# Tuning a minibinder against a maltose transporter ATPase

The target was the maltose/maltodextrin transport ATP-binding protein from Gammaproteobacteria.

Target sequence: MNFLPVKVTATAIEQVQVELPNRQQIWLPVESRGVQVGANMSLGIRPEHLLPSDIADVTLEGEVQVVEQLGHETQIHIQIPAIRQNLVYRQNDVVLVEEGATFAIGLPPERCHLFRGGWQRMSSSASRAGCLRPP

Starting binder: SSYRRMRALINSILERVFSGKDYDVEEILREVRSFLRENPGISIEDFFNEFMEMFGNRMEISAGKKSEEELDEIERRFASLMNELFDRLEADAQ

Structure prediction before any mutation:
Amino acid sequence: MNFLPVKVTATAIEQVQVELPNRQQIWLPVESRGVQVGANMSLGIRPEHLLPSDIADVTLEGEVQVVEQLGHETQIHIQIPAIRQNLVYRQNDVVLVEEGATFAIGLPPERCHLFRGGWQRMSSSASRAGCLRPP
Amino acid sequence: SSYRRMRALINSILERVFSGKDYDVEEILREVRSFLRENPGISIEDFFNEFMEMFGNRMEISAGKKSEEELDEIERRFASLMNELFDRLEADAQ
Repeated sequence: MNFLPVKVTATAIEQVQVELPNRQQIWLPVESRGVQVGANMSLGIRPEHLLPSDIADVTLEGEVQVVEQLGHETQIHIQIPAIRQNLVYRQNDVVLVEEGATFAIGLPPERCHLFRGGWQRMSSSASRAGCLRPP
Repeated sequence: SSYRRMRALINSILERVFSGKDYDVEEILREVRSFLRENPGISIEDFFNEFMEMFGNRMEISAGKKSEEELDEIERRFASLMNELFDRLEADAQ
């Protein structure tokens, strides 16, 4: 499952607006109760729910790090600016894309989940305090 | 170590989330509160960072074994549990 750091920019009934790492804003159809504007949260989405960018209103762009051809499916590992961990895109087809290429993926709001924890480890700006890595 | 115990607790919780059976949120909250009290070097943030990571890994393993509907339900159950625990544990810190 992919996780992205986001910041809450607005709330409405059964909707939360977040700012993505590329500064785009997106309304998510998720429960807004207890969500505060300005909160840092984690956006979760499964690799298979990401869309081709040409059919999506909201897209993320990055560099292809790894392409895995797994028989009847392709997994593409994409480095997105300001996101420490690679985003995984999965398509049930052969996708011809090279490592090092620029690649864009679509983010469907209805497939996204918001979590109140975990976000700080996903941001490239979270670099402080000489803390030990867990074993 | 404290991290080994944290991972063991998180695995126990995730087994309940992935089981498809109902679980007692109050029981889970009690377990997490006890763990954090006994391990003051582990922050709430550290716990939830590890919880998220271990959930994501288990979802990836489960993707080849469970139906789309089962995975959707597991995501909803986890999101609900995680948000409830976060709210309750943050209230404790007040």

All structures and binding changes described here were predicted by computation, not observed in experiments.

## The two contact helices

Round 1 tried M52->L + E68->Y + F86->T. On binder helix 3, M52 lay against target F3 and F115. On helix 4, E68 formed a salt bridge with target R46 and a hydrogen bond with H49, while F86 rested on target R116. The set was predicted to weaken binding. No reliable pose emerged, so the loss could not be traced to a particular contact.

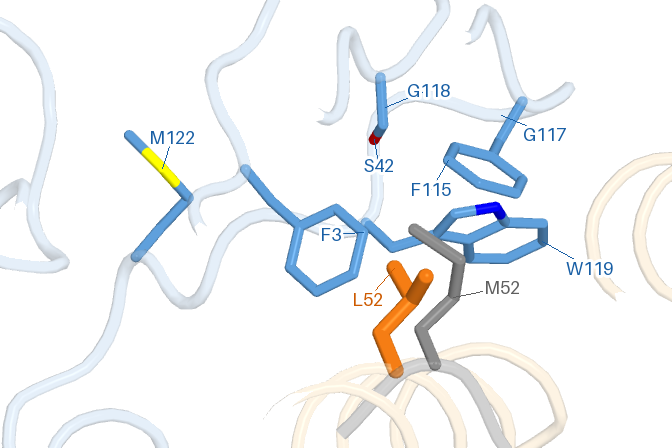
M52->L near target F3, F115 and W119, with the old side chain gray, the new one orange and target residues blue. Each close-up shows one of several predicted models, with close polar atoms joined by dashes; some don't hold up in repeat predictions, and the text doesn't count them.

Round 2 paired D46->W + F86->Q, changing an aspartate with no steady target partner and the ring against target R116. The predicted result was a sharply destabilized complex with no dependable pose. Either the added bulk or the polar replacement for the ring may have been responsible.

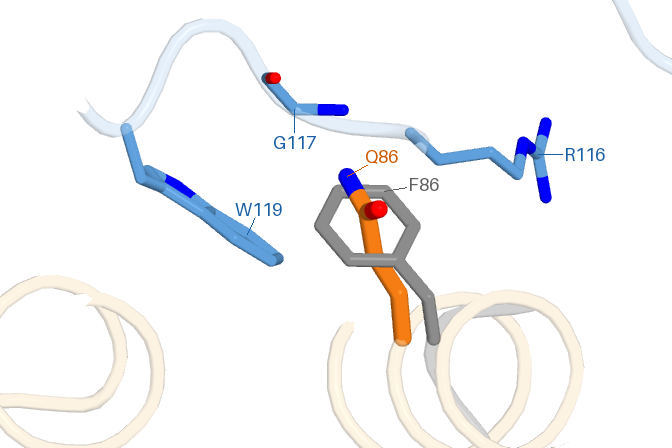
F86->Q beside target R116, G117 and W119.

In round 3, E45->D + N49->L + D87->G altered salt bridges from binder E45 to target R121 and binder D87 to target R116, plus N49's glancing contact with target W119. Binding was predicted to weaken greatly, and the pose was uncertain. Glycine may have cost both a charge pair and helix stability.

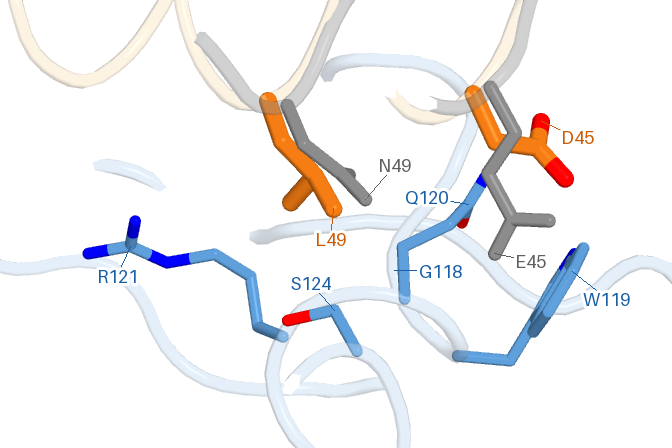
N49->L and E45->D near target W119, Q120 and R121.

## Helix 4 opposite target R46 and H113

Round 4 was E75->K + F78->S + D87->N. Binder E75 nestled against target M1, R46 and H113, pairing with the arginine and hydrogen-bonding to the histidine. F78 touched target F115, and D87 paired with target R116. The mutations were predicted to destabilize the complex severely. No pose was trustworthy, but lysine facing arginine and the lost aromatic ring were plausible liabilities.

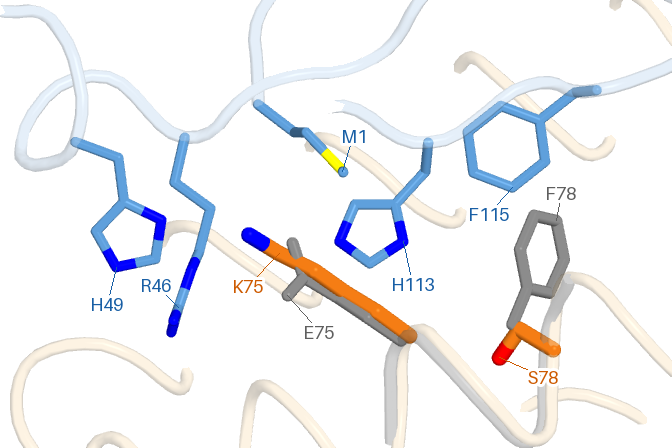
E75->K and F78->S, overlaid on the earlier pose, near target R46, H113 and F115.

Round 5 made only D72->E, lengthening an acid paired with target R46. Predicted binding was essentially unchanged, so the starting design remained the incumbent. The glutamate reached target R111 instead, apparently trading one salt bridge for another.

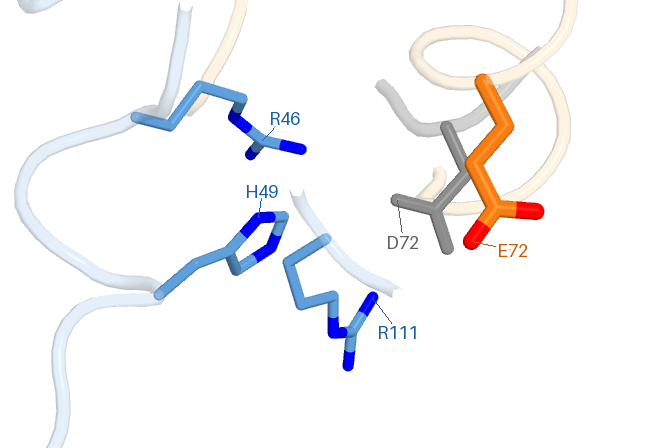
D72->E among target R46, H49 and R111.

Round 6, E68->Y + D72->T + E75->M, replaced the acids that paired with target R46. Much weaker binding was predicted, without a credible pose. Removing all that negative charge probably left the arginine poorly compensated.

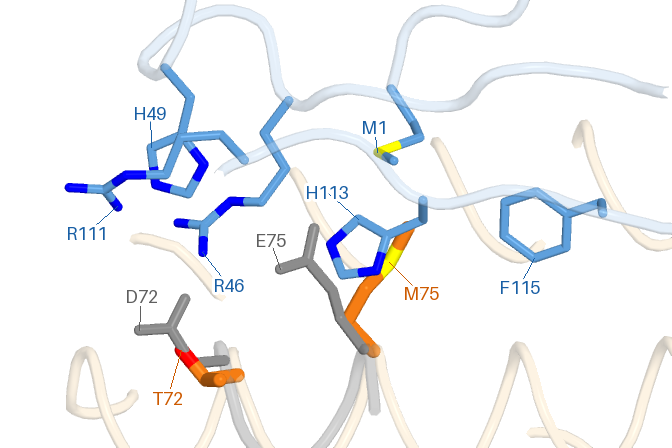
E75->M and D72->T around target M1, R46 and H113.

In round 7, E75->D + F78->W shortened the acid against target M1, R46 and H113 and enlarged the ring on target F115. This was predicted to destabilize the complex. The geometry was unresolved, though aspartate's smaller packing surface or tryptophan's bulk could have hurt.

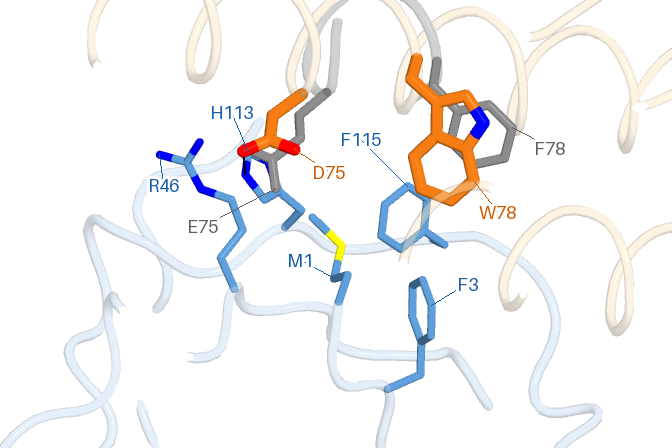
E75->D and F78->W near target R46, H113 and F115.

Round 8 changed that same glutamate alone, with E75->I. The mutation was predicted to strengthen binding, and the variant became the incumbent. Isoleucine still packed against target M1, R46 and H113, without the salt bridge or hydrogen bond, and binder M59 replaced F55 against target M1. Nonpolar packing seemed more valuable here than charge, perhaps because binder E68 and D72 remained available to the arginine.

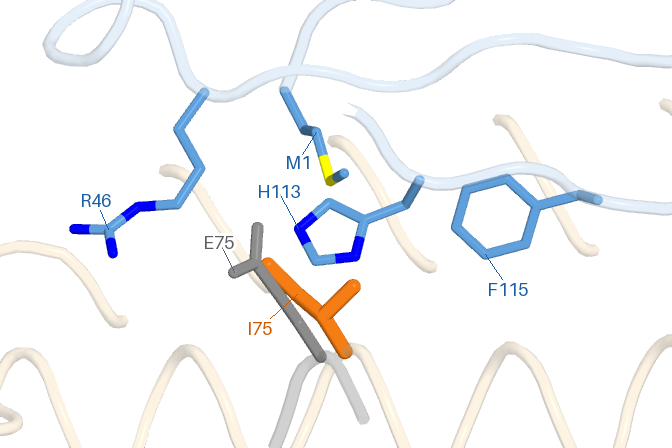
E75->I against target M1, R46 and H113.

## Helix 1 and binder position 72

Round 9 tested Y3->H on helix 1, where the tyrosine had no lasting target contact. The complex was predicted to be about as stable as before, and the mutation was not kept. Histidine found no steady partner either, while binder N49 lost its packing against target W119.

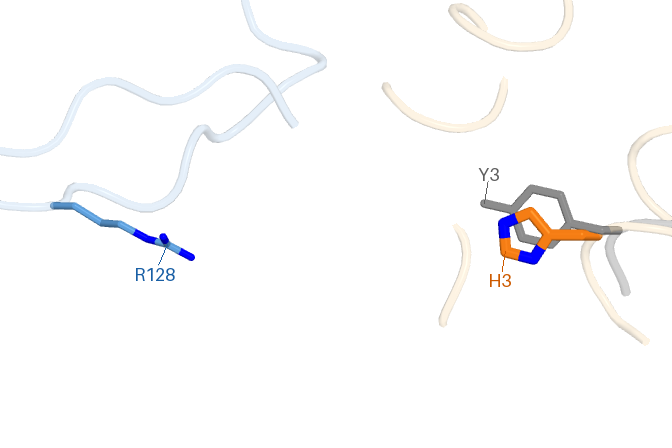
Y3->H with target R128.

Round 10 combined Y3->H + D72->E, revisiting that tyrosine and the aspartate paired with target R46. Together they were predicted to stabilize the complex, and both joined I75 in the incumbent. Binder E72 now kept the R46 salt bridge and hydrogen-bonded to target H113, and binder E60 gained packing against target P47. Glutamate's reach may have suited the I75 background. However, each mutation had been neutral separately, and the contacts did not explain any contribution from binder H3.

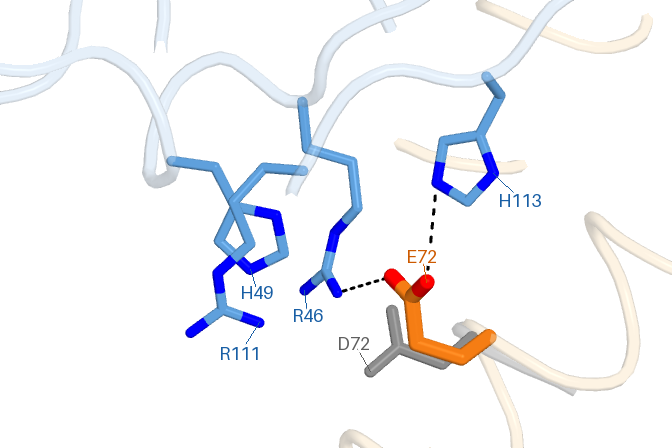
D72->E near target R46, R111 and H113.

## Around the target's R116 to W119 loop

Round 11 introduced G56->L + N83->W + F86->E. Binder G56 shared a backbone hydrogen bond with target M1. N83 lay against target R116 and hydrogen-bonded to its backbone, and F86 now covered target R116, G117 and W119. Binding was predicted to weaken drastically. In a shifted pose, L56 met target F3, W83 met target V35, M41 and R116, and E86 paired with R116. Binder E60 lost its hold on target M1 and P47, suggesting that the added bulk displaced the helices.

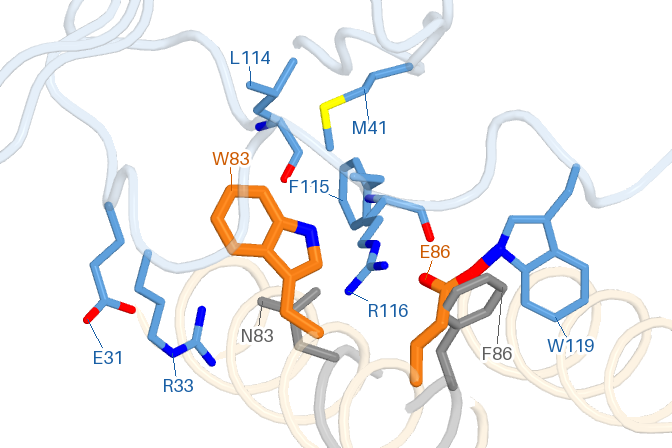
N83->W and F86->E near target M41, R116 and W119.

Round 12 was E45->K + D46->E + N49->Q. Binder E45 and N49 both leaned on target W119, while D46 had no regular partner. The trio was predicted to destabilize the complex. K45 and Q49 retained the tryptophan contact, and Q49 added hydrogen bonds to its backbone and to target R121, although binder F86 lost target G117. These contacts did not readily explain the loss; a new lysine near an arginine-rich stretch was one possibility.

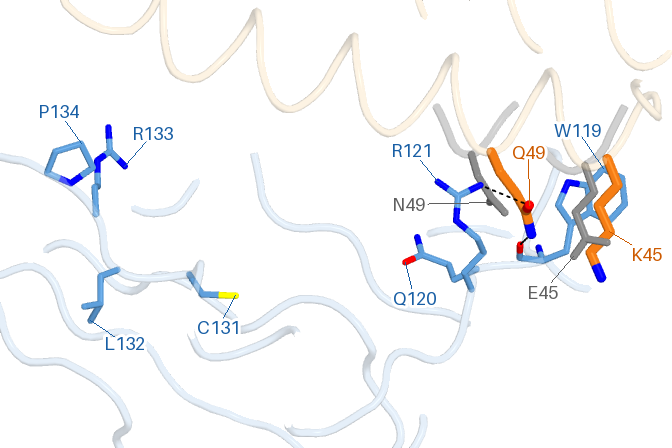
N49->Q and E45->K beside target W119 and R121.

In round 13, M82->L + N83->H replaced the methionine on target F115 and the asparagine bonded to target R116's backbone. A large destabilization was predicted, with no well-defined pose. The branched leucine or the histidine ring may have fitted poorly.

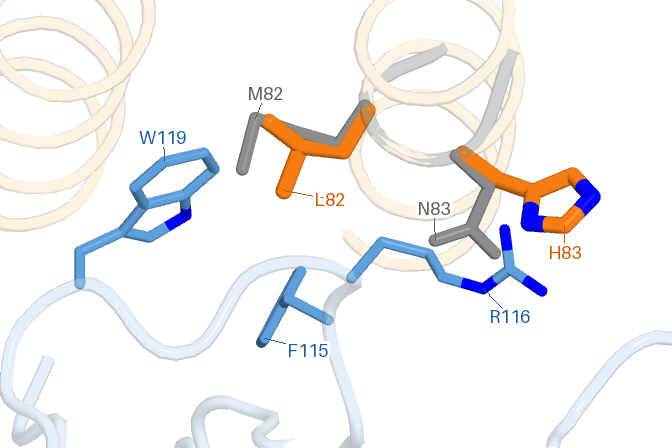
N83->H and M82->L, superimposed on the earlier pose, near target F115 and R116.

## Both ends of the interface

Round 14 tried I44->V + E68->K + F86->V. Binder I44 had no consistent contact, E68 engaged target R46 and H49 while lying near target E48, and F86 covered the target's R116 loop. Predicted binding weakened steeply. The pose moved, V44 remained without a partner, K68 only grazed target R46, and V86 only brushed target R116 and G117. Charge reversal beside the arginine was the likeliest cause, though it was not tested alone.

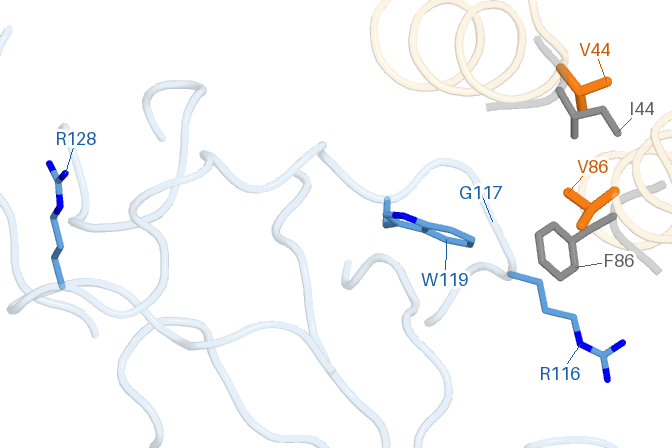
F86->V and I44->V with target R116, G117 and W119.

Round 15, I75->E + N83->D, restored glutamate at the site against target M1, R46 and H113 and replaced the amide bonded to target R116. It was predicted to weaken binding. In the shifted pose, E75 touched target M1 and hydrogen-bonded to H113 but missed R46, and binder E72 lost both its partners. D83 kept only its packing against target R116. The neighboring glutamates may have competed, consistent with round 8.

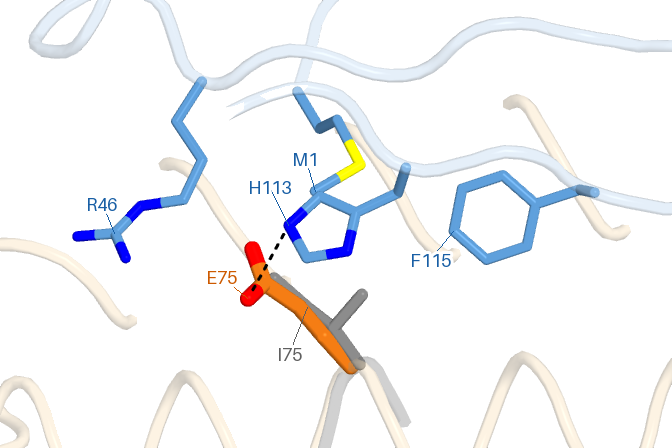
I75->E among target M1, R46 and H113.

Round 16 made A63->E, at an alanine that lightly contacted target E48. The complex was predicted to be destabilized. The glutamate formed a salt bridge with target R90 but sat close to the negative E48. Binder E60 lost target P47, while binder E45 gained target R128. Repulsion and lost packing probably outweighed the gains.

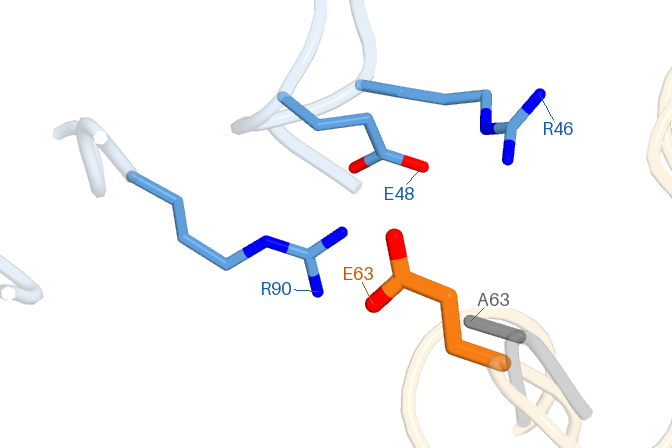
A63->E near target E48 and R90.

Round 17 brought A79->I + N83->D + F86->V. Binder A79 sat on target F115, N83 bonded to target R116's backbone, and F86 spanned target R116, G117 and W119. The combination was predicted to strengthen binding and became the incumbent. I79 packed against target F115, now joined by binder F55, while D83 only skimmed target R116 and V86 kept just that arginine. Better burial of F115 was the likely gain, since D83 and V86 had each appeared in losing sets, but I79 was never isolated.

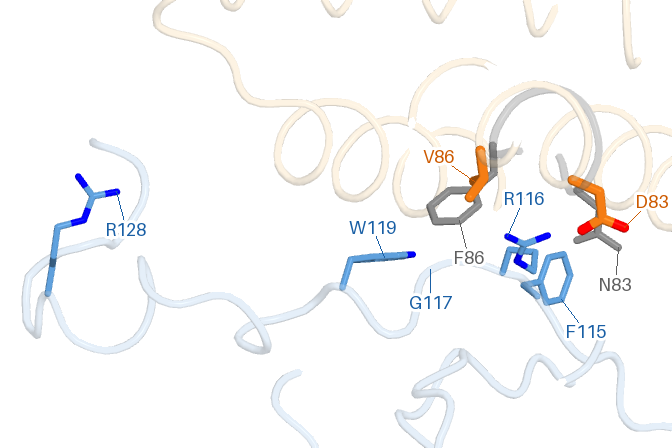
F86->V and N83->D near target F115, R116 and W119.

## What this target wants from a binder

The best design carried Y3->H + D72->E + E75->I + A79->I + N83->D + F86->V and was predicted to bind far more strongly than the start.

Final binder: SSHRRMRALINSILERVFSGKDYDVEEILREVRSFLRENPGISIEDFFNEFMEMFGNRMEISAGKKSEEELEEIIRRFISLMDELVDRLEADAQ

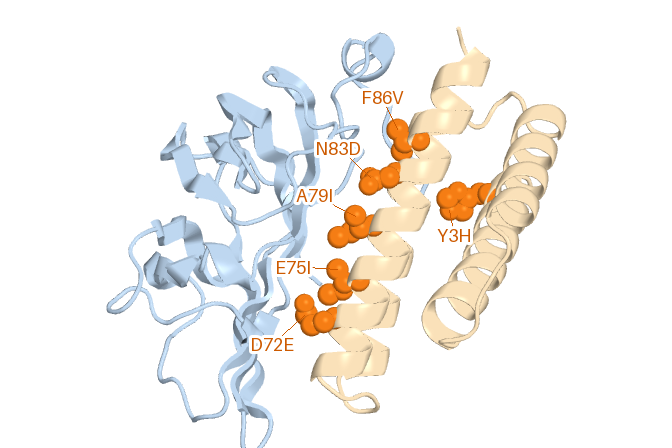
The final complex, with the target pale blue, the binder pale orange and side chains changed from the start as orange spheres.

The predictions favored a nonpolar center on binder helices 3 and 4. Binder M52, F55, F78 and I79 surrounded target F115, M59 met target M1, and I75 fitted against target M1, R46 and H113. Only I75 showed a benefit as a lone mutation.

Around that center they favored acids facing arginines: binder E68 and E72 for target R46, E60 for target R90, and D87 for target R116. The best design also kept the small G56 beside target M1, and E45 and N49 against target W119. Binder position 86 did not need a ring, as valine served alongside I79 and D83.

The predictions disfavored an acid at binder position 63, near target E48. With less certainty, because the mutations came in groups, they also disfavored lysine opposite target R46, removing all its acidic partners, bulky rings at binder position 83, polar residues at 86, and replacing F78 or D87. A new salt bridge or hydrogen bond did not by itself guarantee stronger predicted binding.